# Interface variants of a nanobody against a phosphopantetheine attachment site

Target, a phosphopantetheine attachment site from Streptosporangiaceae, possibly one domain of a larger protein: MSKDLSQEKVVEGLTGFVRERFLSGDGTGFDEHTPLLAWGILTSLNSAILLNHIAREYGVAVPMERVDEVSFRDVRSIAAMICESAETTA

Starting nanobody (VHH): EVQLVESGGGLVQPGGSLTLSCAASGFTFSIALRAWYRQAPGKKRELVAYILTVGVAYYMKSVKGRFTISRDNAKNSVYLQMNSLRAEDTAVYYCAADDYYRLEVYWGQGTLVTVSS

Structure prediction before any mutation:
Amino acid sequence: MSKDLSQEKVVEGLTGFVRERFLSGDGTGFDEHTPLLAWGILTSLNSAILLNHIAREYGVAVPMERVDEVSFRDVRSIAAMICESAETTA
Amino acid sequence: EVQLVESGGGLVQPGGSLTLSCAASGFTFSIALRAWYRQAPGKKRELVAYILTVGVAYYMKSVKGRFTISRDNAKNSVYLQMNSLRAEDTAVYYCAADDYYRLEVYWGQGTLVTVSS
């Protein structure tokens, strides 16, 4: 449950970041399932900004091969990837 | 005043190399995302490469393996090493920085790269 709780905190943080940074604080209808790429929220610049935020806030440098439509479909998908990456073999 | 100043553009033959530089002033960029964009005549401006504060770099597919982005936080500068240049690399290259705390993106004025035989 602690990992799931951590994932929910990542979901909350990313949802807030997207609203504030990419939607000017107006996230009407936006939630963790909203298709980020299909709805035009993640442009190339916004994707770069998001990746930098993830590295800064969560300590995760997303591998280039994971920067794709599946992993970045929505906030919940990104959060799952972050938490997966934060799980070390230790 | 925030300024980004690109330099290093010019005329180069196909297969040649060029190093672009982008110096920043007016605030500290150590935590900023740094990026290079380009715009060819009649085309949309496109992201070429970007580098995270932790030094991890990302590239568009057509330049991967030929271009290298790097940063020097002590000099508030970012660089783009361009090797194996092709005619399709001809464009005005723009440096960009996203200051995470100001929620603003800053752009330079551009430097022209012409790749022509």

The target site comprised helical residues, including Arg21 and much of the stretch from Ser44 to Glu57, together with a largely nonpolar segment from Ala61 to Val67. Both chains were numbered sequentially, without an antibody numbering scheme.

All structures and changes in binding were computed, and none was measured. Each trial edited the parent sequence, meaning the best nanobody up to that point. The starting nanobody could not be placed on the target with confidence.

## 1. Thr53→Asp

Thr53→Asp, in CDR2, was predicted to impair binding. The edit replaced a small hydroxyl side chain with a negative charge, but neither sequence had a reliable pose from which to explain the result. The parent sequence was kept.

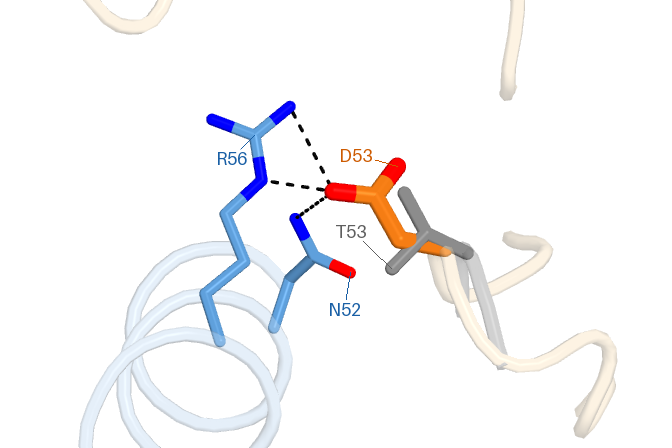
Thr53→Asp with target Asn52 and Arg56, showing the old side chain in gray, the new one in orange and target residues in blue. Dashes in these pictures mark polar contacts in a single prediction; some don't hold up in repeat predictions, and the text doesn't count them.

## 2. Asp98→Arg + Tyr100→Thr

In CDR3, Asp98→Arg + Tyr100→Thr was predicted to be deleterious. The pair reversed a charge and removed an aromatic ring. With the binding mode still uncertain, neither change could be linked to a contact, and both were discarded.

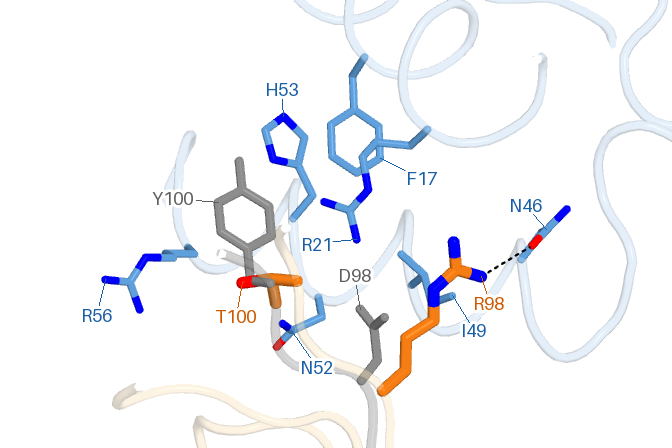
Asp98→Arg and Tyr100→Thr with target residues including Arg21, Ile49, His53 and Arg56.

## 3. Tyr58→Asn

The CDR2 edit Tyr58→Asn was predicted to destabilize the complex and was not kept. Asparagine offers much less packing surface than tyrosine, although no dependable pose showed whether that was the cause.

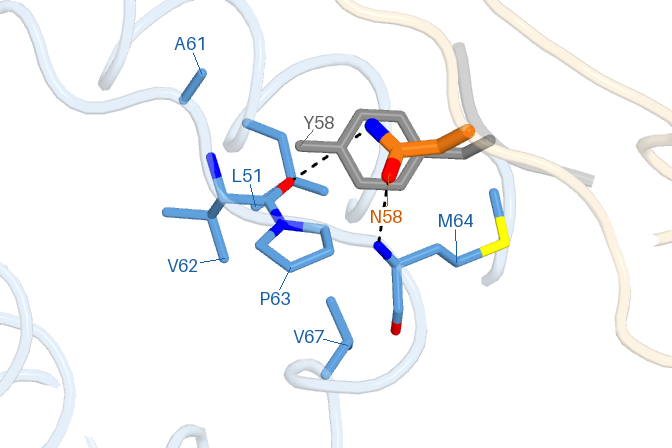
Tyr58→Asn with target Leu51, Val62, Met64 and Val67.

## 4. Tyr58→Asn + Leu103→Lys

Combining Tyr58→Asn + Leu103→Lys was predicted to impair binding. The second edit added a positive charge to CDR3, but the placement remained too uncertain to interpret. The starting nanobody remained the parent sequence.

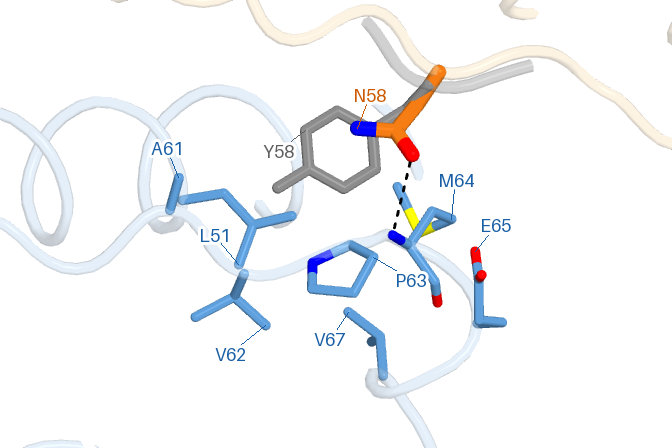
Tyr58→Asn with target Leu51, Ala61 to Glu65, and Val67.

## 5. Leu103→Lys

On its own, Leu103→Lys was predicted to improve binding greatly. The nanobody now adopted a confident pose, in which Lys103 formed a salt bridge with target Glu20 and lay against target Arg21. Lysine plausibly suited this polar spot by pairing a long aliphatic stem with a charged tip. The edit was carried forward, and the contrast with trial 4 indicated that Tyr58→Asn had outweighed its benefit.

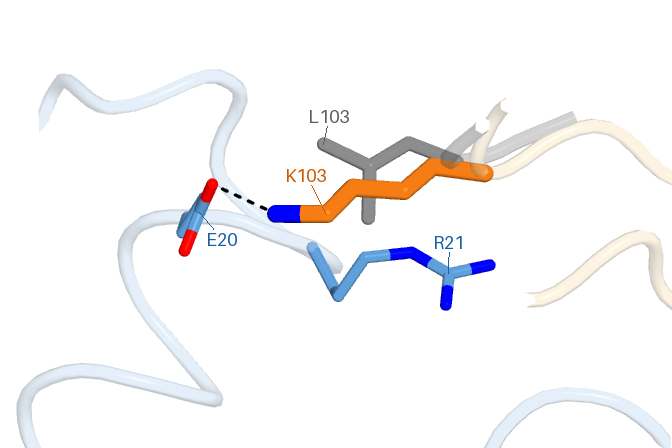
Leu103→Lys with target Glu20 and Arg21.

## 6. Ile31→Asp + Ala57→Pro

Ile31→Asp + Ala57→Pro was predicted to be beneficial. In CDR1, Ile31 had made no persistent contact, whereas Asp31 rested against target Arg56 and formed a salt bridge with it. Position 57, in CDR2, had no steady contact before or after, though proline may have stiffened the loop. The two contributions could not be separated, and both edits entered the parent sequence.

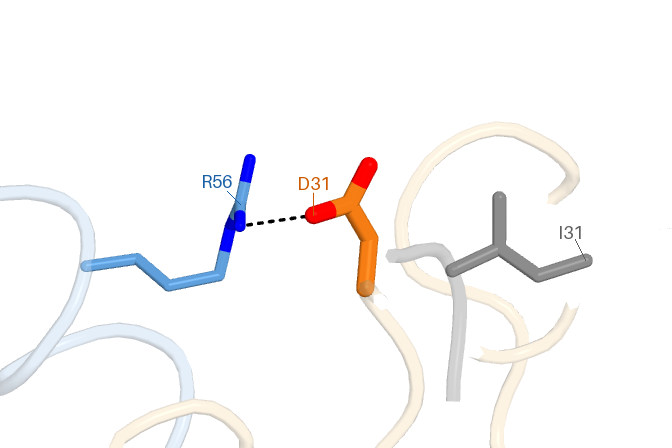
Ile31→Asp with target Arg56.

## 7. Tyr100→Asn

Tyr100→Asn was predicted to be approximately neutral. Tyr100 had hydrogen-bonded to target His53 and packed against that residue and target Arg56. Asn100 instead hydrogen-bonded to target Arg21, while the neighboring Tyr101 lost its hydrogen bond to target Arg56. The new interaction may have offset those losses. The parent sequence retained tyrosine.

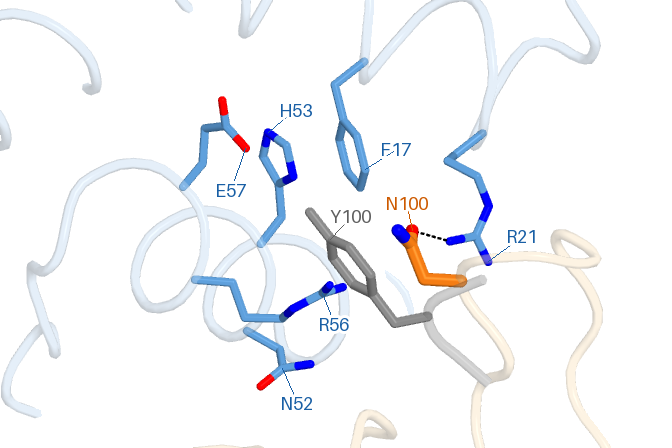
Tyr100→Asn with target residues including Arg21, His53 and Arg56.

## 8. Asp31→Ala + Leu33→Asn

The CDR1 pair Asp31→Ala + Leu33→Asn was predicted to destabilize the complex severely and was rejected. No reliable pose remained. Alanine could not reproduce the salt bridge to target Arg56, and asparagine put a polar amide where Leu33 had packed against target Ala48, Ile49 and Asn52. Either change could have contributed.

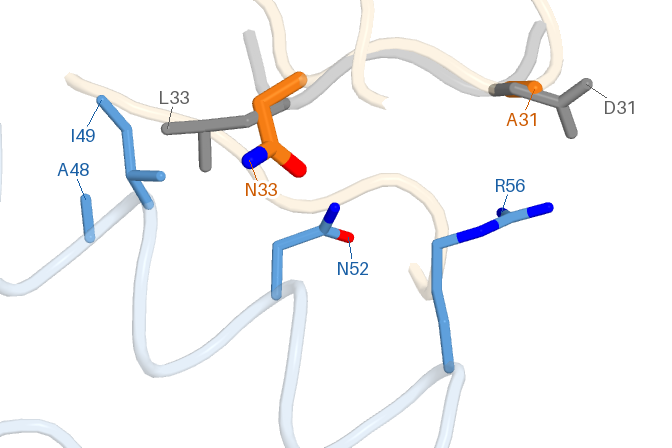
Asp31→Ala and Leu33→Asn with target Ala48, Ile49, Asn52 and Arg56.

## 9. Tyr58→Glu + Tyr100→Trp

Tyr58→Glu + Tyr100→Trp was predicted to be strongly deleterious, and the variant could not be placed with confidence. Tyr58 had covered target Leu51, Val62, Met64 and Val67 and hydrogen-bonded to the Val62 backbone. A carboxylate was probably a poor match for this nonpolar patch, although tryptophan might also have crowded target His53 and Arg56. Neither edit was kept.

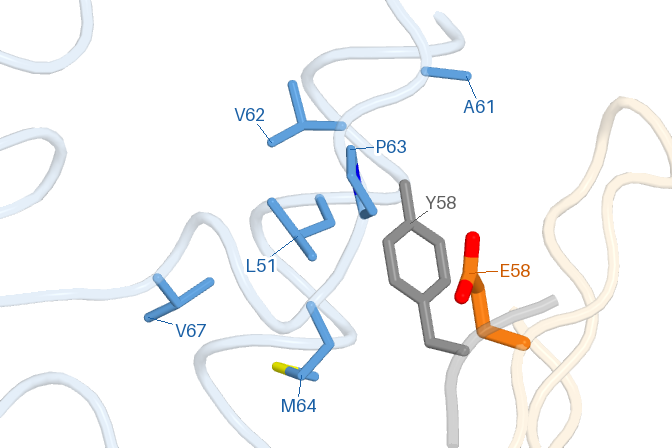
Tyr58→Glu with target Leu51, Val62, Met64 and Val67.

## 10. Tyr50→Gln + Tyr58→His

Within CDR2, Tyr50→Gln + Tyr58→His was predicted to impair binding greatly. Tyr50 had lain against target Ala48 and Leu51, adjoining the patch covered by Tyr58. Two smaller, more polar side chains presumably covered this surface poorly, though the variant gave no trustworthy pose to confirm it. The parent sequence was unchanged.

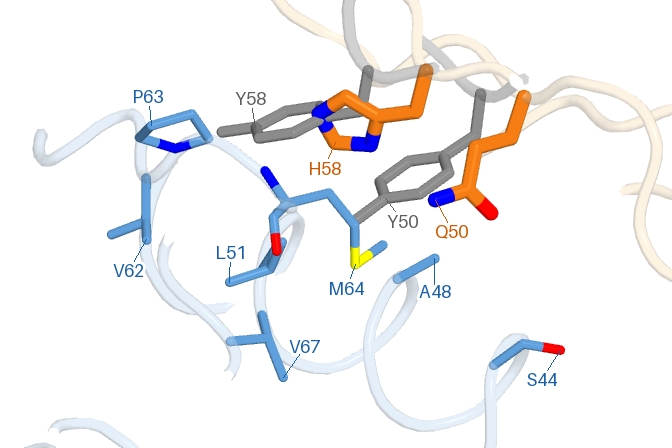
Tyr50→Gln and Tyr58→His with target residues including Ala48, Leu51, Val62 and Met64.

## 11. Val56→Ala + Asp98→Glu

Val56→Ala + Asp98→Glu was predicted to destabilize the complex and was set aside. In CDR2, Val56 had packed against target Ala61, which the shorter alanine only grazed. Glu98 preserved both the salt bridge to target Arg21 and the packing against target Ile49. Reduced contact at position 56 was the visible difference, but a cost from the longer acidic side chain could not be excluded.

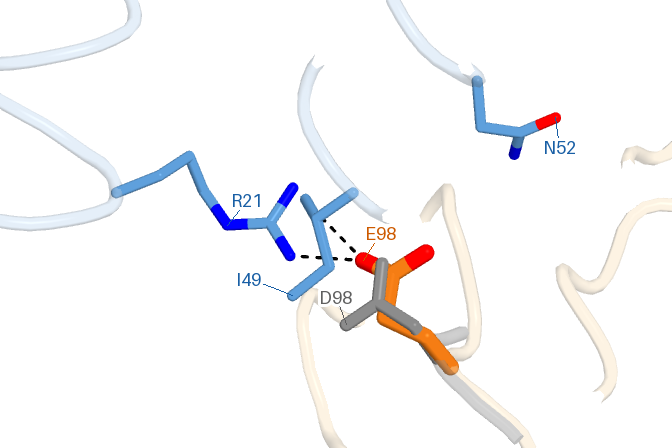
Asp98→Glu with target Arg21, Ile49 and Asn52.

## 12. Leu33→Arg + Leu52→Phe

Leu33→Arg + Leu52→Phe was predicted to be highly deleterious, and the binding mode became uncertain. Both leucines had met the same target helix, Leu33 at Ala48, Ile49 and Asn52, and Leu52 of CDR2 at Leu51 and Asn52. This surface may have had little room for a long, charged side chain or a rigid ring. Both leucines were retained.

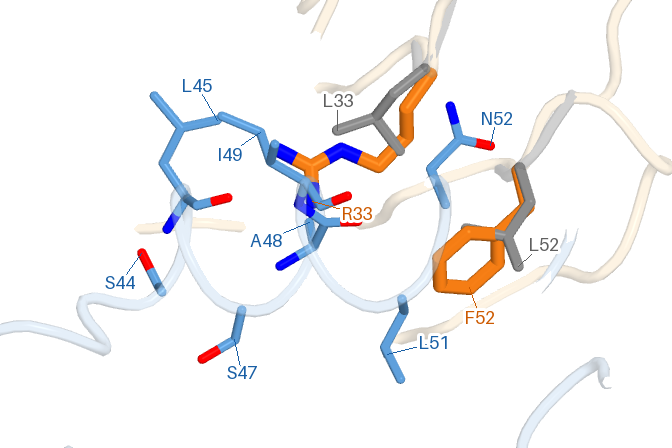
Leu33→Arg and Leu52→Phe, overlaid on the parent sequence's pose, with target Ala48, Ile49, Leu51 and Asn52.

## 13. Asp31→Ser + Arg34→Met

In CDR1, Asp31→Ser + Arg34→Met was predicted to stabilize the complex, and both edits were carried forward. The contacts did not explain the gain. Ser31 gave up the salt bridge to target Arg56 and only brushed that residue, while position 34 made no lasting target contact in either form. Methionine may have acted within the nanobody itself. The salt bridge was evidently dispensable in this background, which made Leu33→Asn the likelier cause of the loss in trial 8.

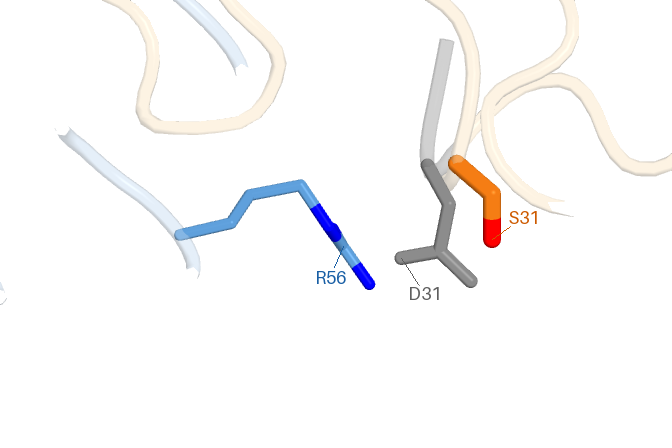
Asp31→Ser with target Arg56.

## 14. Tyr58→Met + Tyr100→Lys

Tyr58→Met + Tyr100→Lys was predicted to impair binding severely, leaving no dependable pose. Methionine is hydrophobic but lacks the ring and hydroxyl with which Tyr58 had engaged target Leu51, Val62 and Met64. Lys100 may also have been repelled by target Arg56, against which Tyr100 had rested. Both edits were dropped.

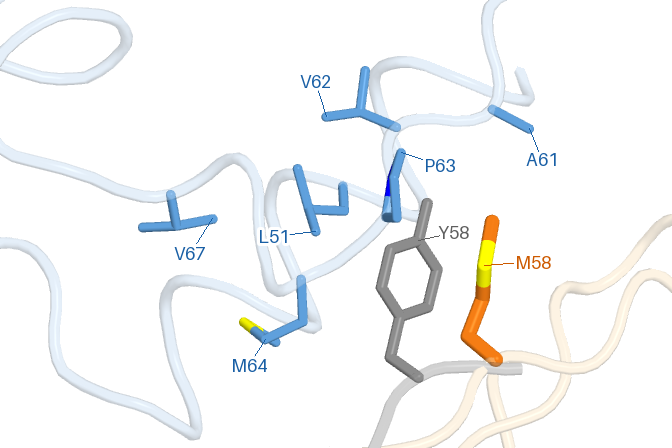
Tyr58→Met with target Leu51, Val62, Met64 and Val67.

## 15. Ser30→Glu + Tyr58→Arg

The pair Ser30→Glu + Tyr58→Arg was predicted to destabilize the complex greatly and was not adopted. The variant had no well-defined placement. Because Ser30 of CDR1 had only skimmed target Arg56, a charge at the nonpolar patch beneath Tyr58 seemed the more probable cause, although it was not tested alone.

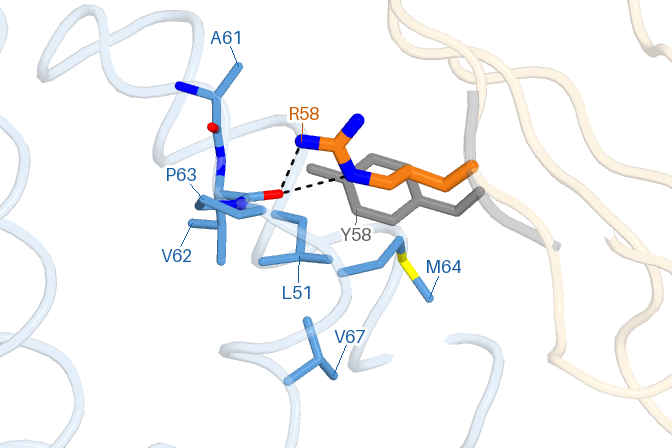
Tyr58→Arg with target Leu51, Val62, Met64 and Val67.

## 16. Leu33→Gly + Asp98→Asn

Leu33→Gly + Asp98→Asn was predicted to be strongly deleterious. Glycine removed the side chain that had met target Ala48, Ile49 and Asn52, and asparagine removed the charge that had paired with target Arg21. Either loss might have accounted for the absence of a reliable pose. The parent sequence was kept.

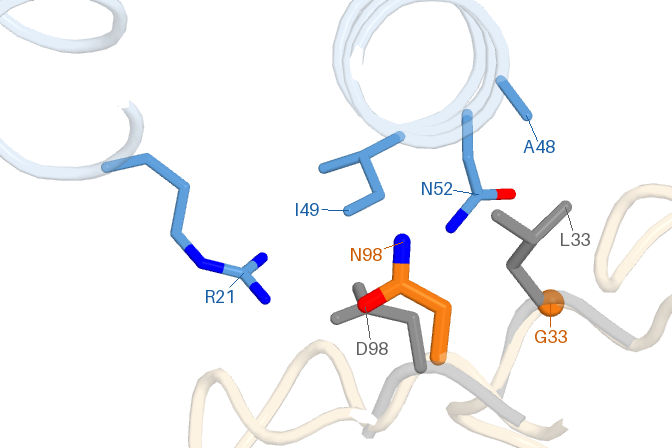
Leu33→Gly and Asp98→Asn, overlaid on the parent sequence's pose, with target Arg21, Ala48, Ile49 and Asn52.

## 17. Tyr58→Asn + Lys103→Gln

Together, Tyr58→Asn + Lys103→Gln were predicted to impair binding greatly, and the pose became uncertain. In this parent sequence, Lys103 lay against target Arg21 without the earlier salt bridge to target Glu20. Loss of the Tyr58 contacts probably contributed, in keeping with trials 3 and 4, while the effect of glutamine remained unresolved. Neither edit was retained.

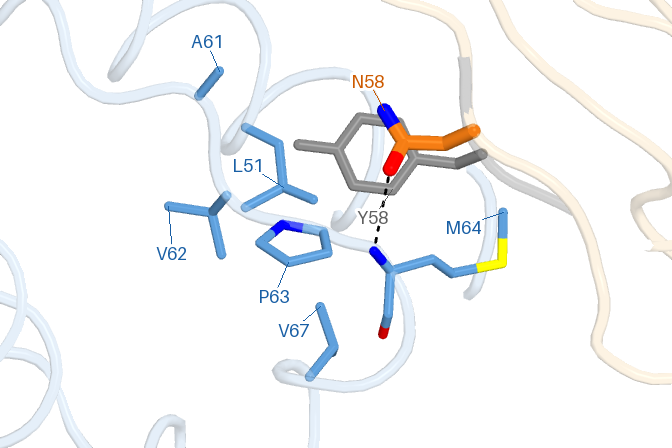
Tyr58→Asn with target Leu51, Ala61 to Met64, and Val67.

## 18. Thr53→Asn + Asp98→Ala

Thr53→Asn + Asp98→Ala was predicted to destabilize the complex severely. Thr53 had hydrogen-bonded to target Asn52 through both backbone and side chain, and had engaged target Arg56 through a hydrogen bond and packing. Asparagine may have fitted this network poorly, and Ala98 could not form the salt bridge to target Arg21. The variant lacked a confident placement and was rejected.

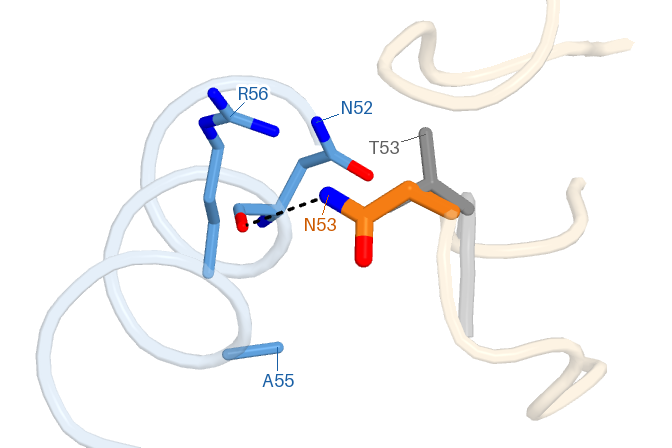
Thr53→Asn with target Asn52, Ala55 and Arg56.

## The highest-ranked design

The best sequence overall came from trial 13: EVQLVESGGGLVQPGGSLTLSCAASGFTFSSALMAWYRQAPGKKRELVAYILTVGVPYYMKSVKGRFTISRDNAKNSVYLQMNSLRAEDTAVYYCAADDYYRKEVYWGQGTLVTVSS

It differed from the start by Ile31→Ser + Arg34→Met + Ala57→Pro + Leu103→Lys, a combination predicted to improve binding greatly. Its interface was modelled with moderate confidence.

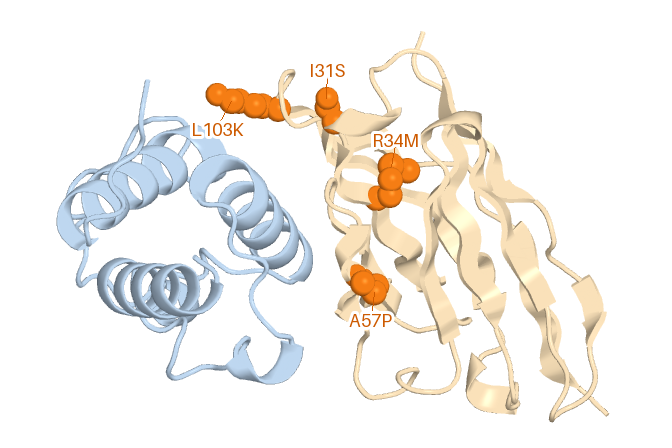
The final complex, with the target in pale blue, the nanobody in pale orange and side chains that differ from the start as orange spheres.

## What the predictions favored

The predictions favored nonpolar and aromatic coverage of the target's hydrophobic surface. Nanobody Leu33, Tyr50 and Leu52 together covered target Ala48, Ile49 and Leu51, and Val56 met target Ala61. Tyr58 spanned target Leu51, Val62 and Met64 and added a hydrogen bond to the target backbone. It had the strongest support among these residues, since every variant lacking it ranked lower, although only asparagine was tested alone.

The polar part of the site was matched by a small hydroxyl side chain at nanobody position 53, facing target Asn52 and Arg56, and an acid at position 98, facing target Arg21. Lysine was strongly favored over leucine at position 103, also beside target Arg21. Tyr100 and Tyr101 hydrogen-bonded to target His53 and Arg56, respectively, though position 100 tolerated asparagine. Framework Tyr37 and Leu47 and CDR3 Val105 completed the interface around target Ser44 and Leu45, but were never varied.

Mostly on the evidence of paired edits, the predictions argued against placing charged or smaller polar residues on the hydrophobic surface, shortening or enlarging the contacting aliphatic side chains, replacing nanobody Thr53, or removing the negative charge at position 98.